The target was FliS, a flagellar secretion chaperone from a Clostridiales bacterium. The site lay mostly on its helices and nearby loops, a mixed surface of aliphatic, aromatic and polar side chains.

Target sequence: MNAQYQRYQKQSVNALTSGEQLVLLFEQACVNISKSINFIEKNDIFGAHNSIIKTENIFYYLIDNLDLTYPISANLFSLYNFITDRLVQANIKKDAKILYEVQKLTCELRDTWKEAEYLSRNGASK

Starting minibinder, 64 residues: MELPEDAKEVIEKLYDVIEKAADLGGDSLEELIKRLSGMTQEDFLEFLEDNFSEEEVEEILSRR

Predicted structure:
């Protein structure tokens, strides 16, 4: 029962490359941004807060794991911090327009990293 | 200090998709990805369990 469930989850994670894990995180960030927009439109302040916080925590996790000795990591550090700042502002103001801006950036991150993961795995043939 | 221009076009499409992974011979794309995603399987699952409900974790992992 519980042991079978945990075994399935561990097997599922053990099958993931780091790139696949990264793509899953950005996909979930996109989901939570969409949820937060819907909650704001329905005036569900608790739902919006919770969805925005989950999105922020994904980006804090990514920031925490950057190796700043790589030049691209400095750029990602700036981008992820910009996104978390906008998420904080969106949460304070309950401003869906800011969330749409963050959604666009986050979904482009998802798609771009998805292409990188694909190329990493397949050796750059088309 | 902000990035505008659609976050510098998503960091110039992630350095042109990390130079089209065509530099994969000897480059460290796989290592970079590991470092950028926080990358032990245990850490990833722990992060998910700490931040998402059990139902949400199941949904996340089902998308692969």
């Amino acid at each position: 029962m519980n042991a079978q469930y945990q075994r399935y989850q561990k097997q599922s994670v053990n099958a993931l490359t780091s790139g696949e894990q990264l793509v899953l995180l950005f996909e979930q960030a996109c989901v939570n941004i969409s949820k937060s927009i819907n909650f704001i439109e329905k005036n569900d302040i608790f739902g919006a807060h919770n969805s925005i916080i989950k999105t922020e925590n994904i980006f804090y996790y990514l920031i925490d794991n950057l190796d700043l000795t790589y030049p691209i990591s400095a750029n990602l550090f700036s981008l992820y911090n910009f996104i978390t700042d906008r998420l904080v502002q969106a949460n304070i103001k309950k401003d869906a327009k800011i969330l749409y801006e963050v959604q666009k950036l986050t979904c482009e991150l998802r798609d771009t990293w998805k292409e990188a993961e694909y190329l990493s795995r397949n050796g750059a043939s088309k | 200090m902000e990035l505008p221009e659609d976050a510098k076009e998503v960091i110039e499409k992630l350095y042109d998709v990390i130079e089209k992974a065509a530099d994969l011979g000897g480059d460290s794309l796989e290592e970079l990805i590991k470092r950028l995603s926080g990358m032990t399987q245990e850490d990833f699952l722990e992060f998910l369990e700490d931040n998402f409900s059990e139902e949400e974790v199941e949904e996340i992992l089902s998308r692969r």

All structures and binding effects described here were computed rather than measured. Each design was made from the incumbent, the best design up to that point.

## Design 1: L24H and F47L

Following L24H and F47L, the target was predicted to be bound worse than by the starting design, which remained the incumbent. In binder helix 3, Phe47 had rested against target Leu25, Asn57, Ile58 and Tyr61, whereas leucine reached only Leu25 and Tyr61. Binder position 24 made no lasting contact either way. The smaller side chain at 47 was the likelier cause, though neither mutation was tried alone.

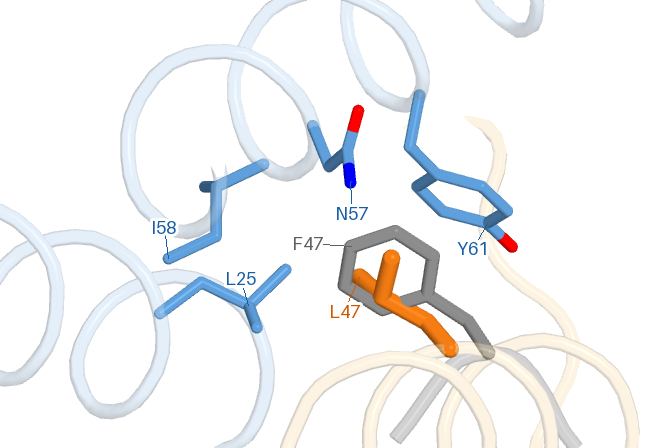
F47L, with the old side chain gray, the new one orange, and target Leu25, Asn57, Ile58 and Tyr61 blue. In every panel, a dashed line is a polar contact in that particular model; a bond that most other predictions lack is treated as absent in the text.

## Design 2: A22L

Introduced into the incumbent, A22L produced no net change in predicted binding and was dropped. The larger side chain in binder helix 1 only grazed target Leu119, while binder Ala21 lost its contact with that residue.

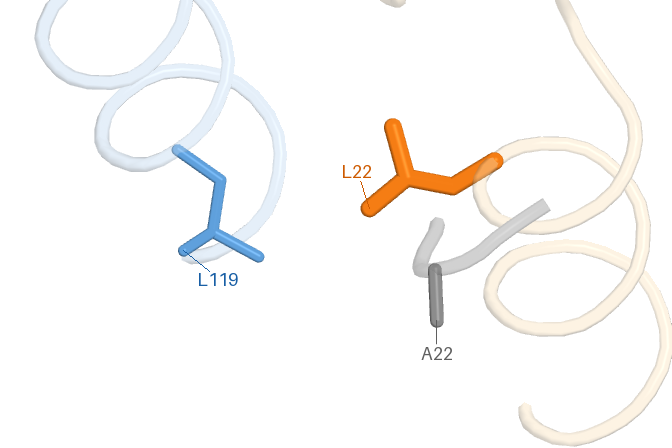
A22L beside target Leu119, with the old binder laid onto the new pose.

## Design 3: E30K and E56A

Relative to the incumbent, E30K and E56A made a poorer predicted binder and were discarded. Binder residue 30 merely brushed target Ser120 with either charge. Alanine at 56, in helix 4, removed a salt bridge to target Lys54, a plausible but unisolated cause of the loss.

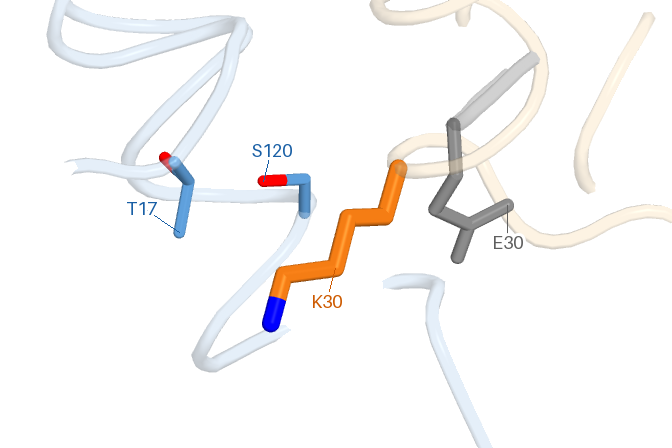
E30K near target Thr17 and Ser120.

## Design 4: L45M

Next to the incumbent, the L45M variant was predicted to bind better, and it took over. Leu45 in binder helix 3 had touched target Val13, yet methionine found no steady partner. Nearby, binder Gln41 gained a hydrogen bond to the backbone of target Leu16, while some packing elsewhere disappeared. The contacts did not clearly explain the gain.

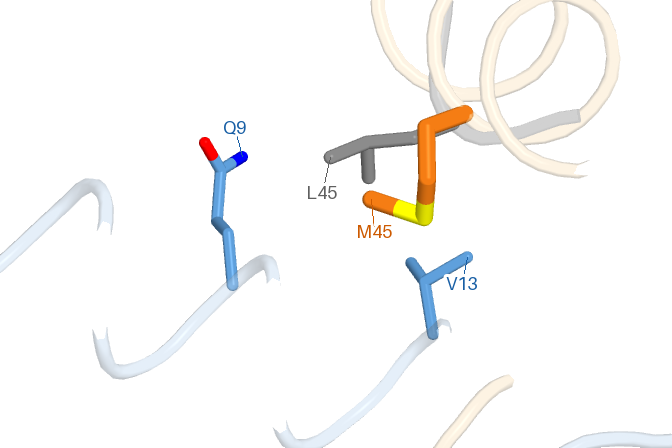
L45M near target Gln9 and Val13.

## Design 5: Y15K

With Y15K, predicted affinity was lowered, and the incumbent stayed. Tyr15 in binder helix 1 had lain against target Ile72 and hydrogen-bonded to Asn75. Lysine kept the Ile72 contact but lost the bond, apparently with little to replace it in this pose.

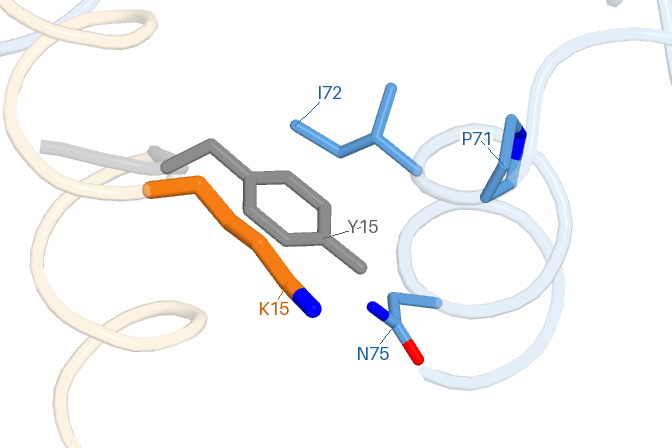
Y15K beside target Pro71, Ile72 and Asn75.

## Design 6: R35P and L48M

Following R35P and L48M, modelled binding was worse, and neither was kept. Proline in binder helix 2 preserved the backbone hydrogen bond to target Asp67 and the packing against Tyr70, but lost arginine's hydrogen bond to Tyr70. It may also have strained the helix. Binder residue 48 only skimmed target Leu25 in either form, and the two effects were not separated.

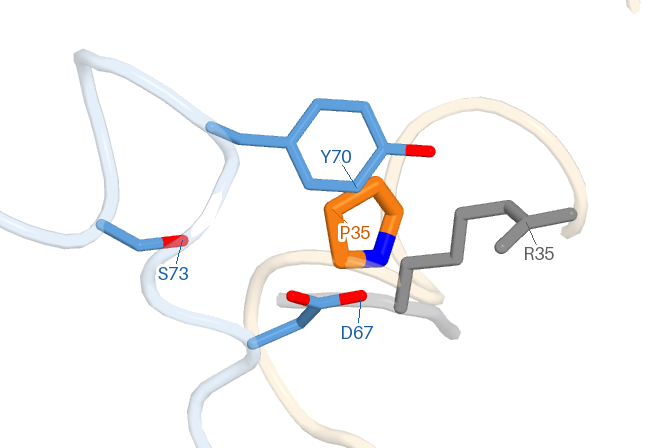
R35P beside target Asp67, Tyr70 and Ser73.

## Design 7: L29V

Introduced into the incumbent, L29V produced a gain in predicted binding and was carried forward. The shorter side chain in binder helix 2 gave up target Ala116 and Ser120, which binder Ile18 and Leu32 respectively picked up. Less bulk may have let the helices settle more favorably.

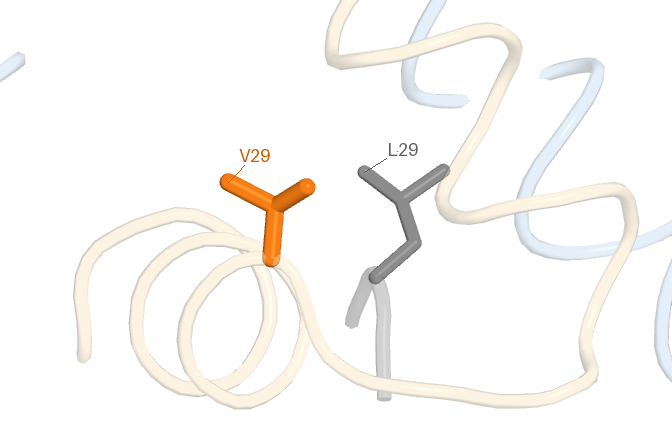
L29V, with the old binder laid onto the new pose.

## Design 8: F52Y

Relative to the incumbent, F52Y made a far poorer predicted binder and was rejected. The binder loop residue still met target Gln28 and Lys54 and gained a hydrogen bond to Asn32, but it left Ile58, and the pose shifted. In this background, accommodating the hydroxyl seemed to cost more than the bond returned.

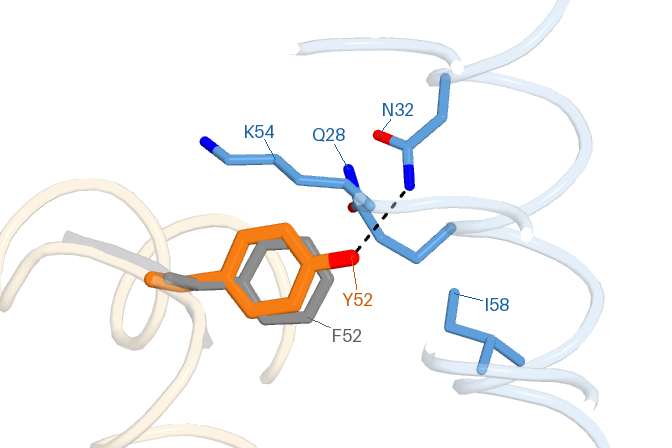
F52Y among target Gln28, Asn32, Lys54 and Ile58.

## Design 9: I60L

Next to the incumbent, the I60L variant was computed to bind about equally well and was not adopted. Leucine in binder helix 4 kept target Gln28 and also reached Leu24. Binder Gln41 lost its hydrogen bond to target Gln21, perhaps offsetting the added packing.

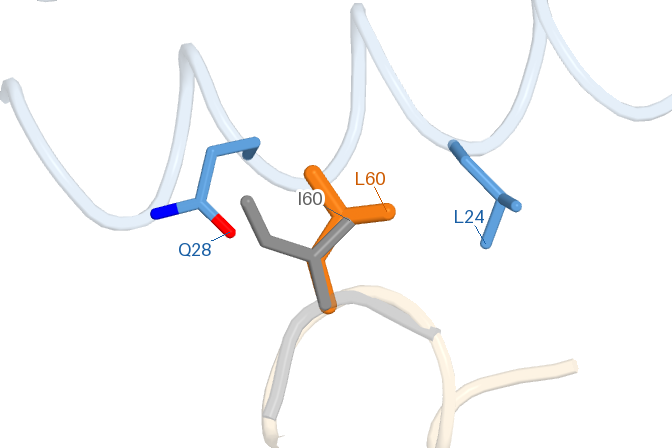
I60L beside target Leu24 and Gln28.

## Design 10: Q41E and F52Y

With Q41E and F52Y, predicted affinity was lowered, leaving the incumbent in place. Glutamate in binder helix 3 retained the hydrogen bond to the backbone of target Leu16 but lost the one to Gln21. Binder Tyr52 again traded target Ile58 for Asn32. Either change could have contributed.

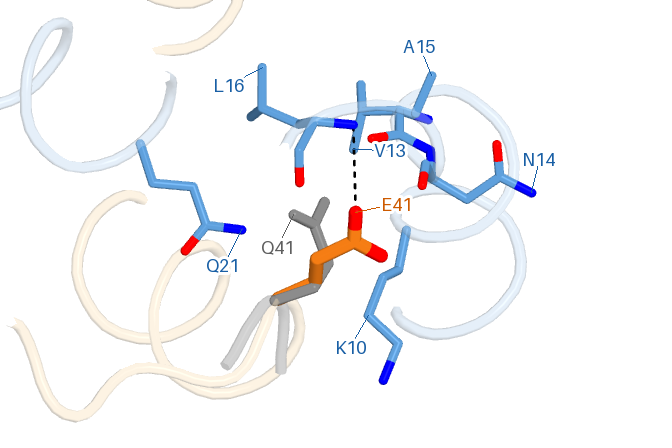
Q41E near target Val13, Asn14, Ala15, Leu16 and Gln21.

## Design 11: E2L and Y15K

Following E2L and Y15K, the target was predicted to be bound better, and this design became the incumbent. Binder Glu2 had lacked a stable contact, whereas leucine nestled against target Ser78, Leu79 and Phe82, a largely nonpolar patch. Binder residue 15 left target Ile72 and Asn75 to form a salt bridge with Glu108.

The pose shifted, bringing binder Val10 onto target Asn75 and Leu79. Y15K alone had hurt predicted binding, so Leu2 may have supplied the gain or enabled a pose in which lysine was useful.

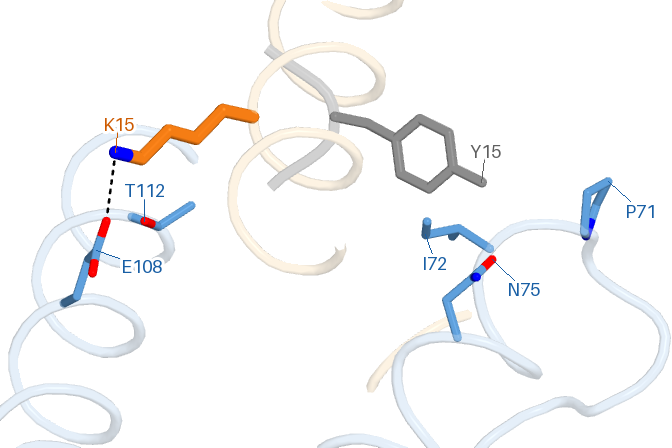
Y15K with target Pro71, Ile72, Asn75, Glu108 and Thr112.

## Design 12: Q41R

Introduced into the incumbent, Q41R produced a large loss in predicted binding and was discarded. Binder Gln41 had hydrogen-bonded to target Gln21 and the backbone of Val13, while arginine engaged Asn14 instead. As glutamate had also lost Gln21, the neutral amide appeared to fit best.

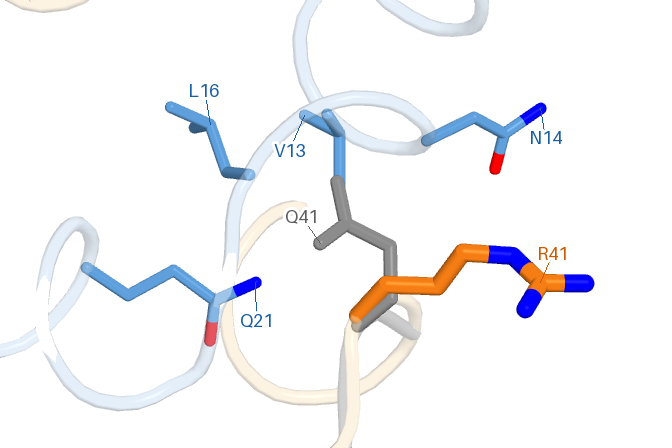
Q41R near target Val13, Asn14, Leu16 and Gln21.

## Design 13: M39W and F52Y

Relative to the incumbent, M39W and F52Y made a better predicted binder, and both were kept. Met39, in a binder loop, had contacted target Gln21, Leu25 and Tyr61. Tryptophan held these, extended to Leu22, Leu62 and Asn65, and hydrogen-bonded to Gln21. Its broad ring plausibly filled this leucine-rich area more fully. Binder Tyr52 made the same trade as before, and this design alone could not apportion the credit.

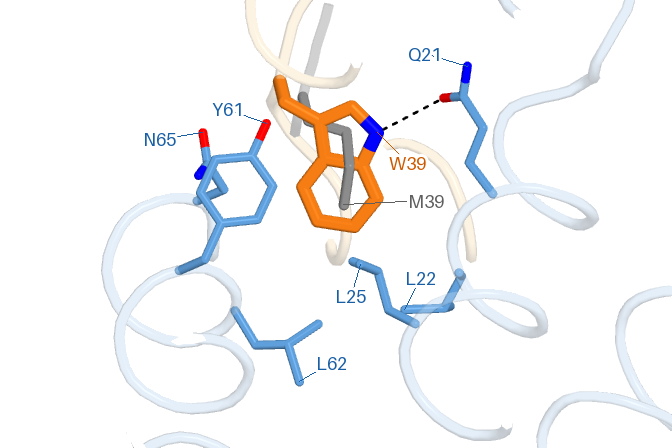
M39W among target Gln21, Leu22, Leu25, Tyr61, Leu62 and Asn65.

## Design 14: E30Q

Next to the incumbent, the E30Q variant was predicted to bind about equally well and was set aside. Glutamine in binder helix 2 turned a glancing contact with target Ser120 into packing and a hydrogen bond to its backbone. That bond may have done little more than replace one to water.

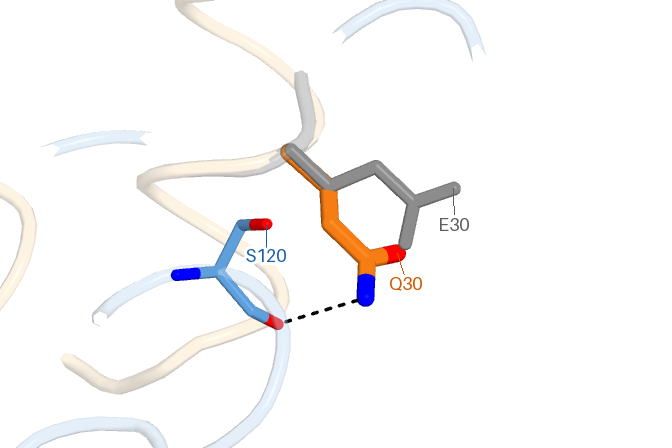
E30Q beside target Ser120.

## Design 15: Y52F

With the reversion Y52F, predicted affinity was neither raised nor lowered, so the incumbent kept Tyr52. Phenylalanine regained target Ile58 and gave up the bond to Asn32. The rings were interchangeable in this background, which pointed to Trp39 as the source of the gain in design 13.

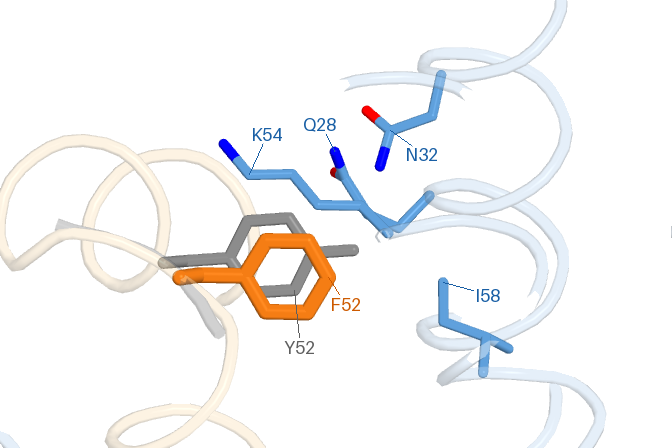
Y52F among target Gln28, Asn32, Lys54 and Ile58.

## Design 16: V17T

Following V17T, the target was predicted to be bound about as well as by the incumbent, which stayed. Threonine in binder helix 1 met target Ile72 as the similarly shaped valine had. Binder Lys13 lost a hydrogen bond to target Asn75 without evident cost.

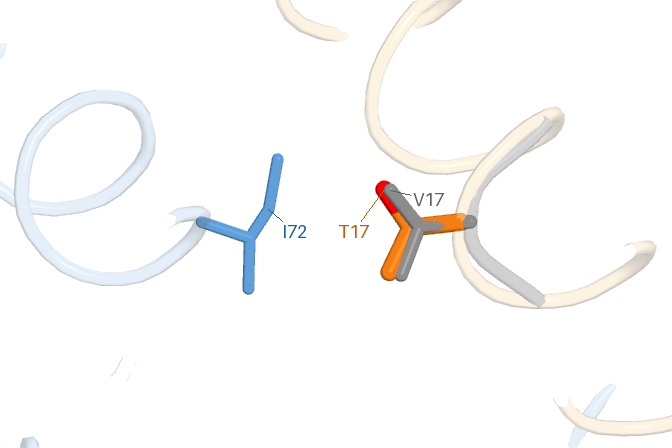
V17T beside target Ile72.

## The final design

Design 13 was the best overall, with far better predicted binding than the start and a confidently modelled interface. It carried E2L, Y15K, L29V, M39W, L45M and F52Y.

Final sequence: MLLPEDAKEVIEKLKDVIEKAADLGGDSVEELIKRLSGWTQEDFMEFLEDNYSEEEVEEILSRR

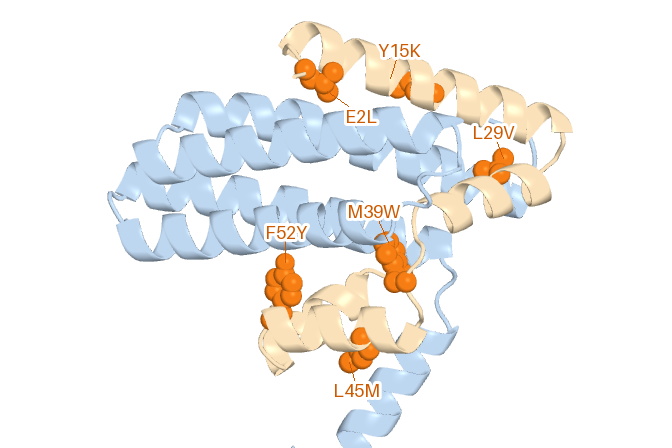
The final complex, with the target pale blue, the binder pale orange and side chains that differ from the start as orange spheres.

The predictions favored large aromatics at binder positions 39 and 47, against target Leu25 and Tyr61, and glutamine at 41 to bond with target Gln21. Binder Leu14 and Leu36, never varied, covered target Leu76 and Trp113. Leucine at 2, on target Leu79 and Phe82, was favored together with lysine at 15, facing target Glu108. Valine at 29 and methionine at 45 were each preferred to leucine, for less clear reasons.

The predictions argued against arginine at binder position 41 and, less certainly because they came in paired mutations, against glutamate at 41, proline at 35, a smaller residue at 47 and losing the salt bridge from Glu56 to target Lys54. The substitutions at binder positions 17, 22, 30 and 60 mattered little. Lys15 and Tyr52 depended on context, and each lowered predicted binding when introduced alone into an earlier incumbent.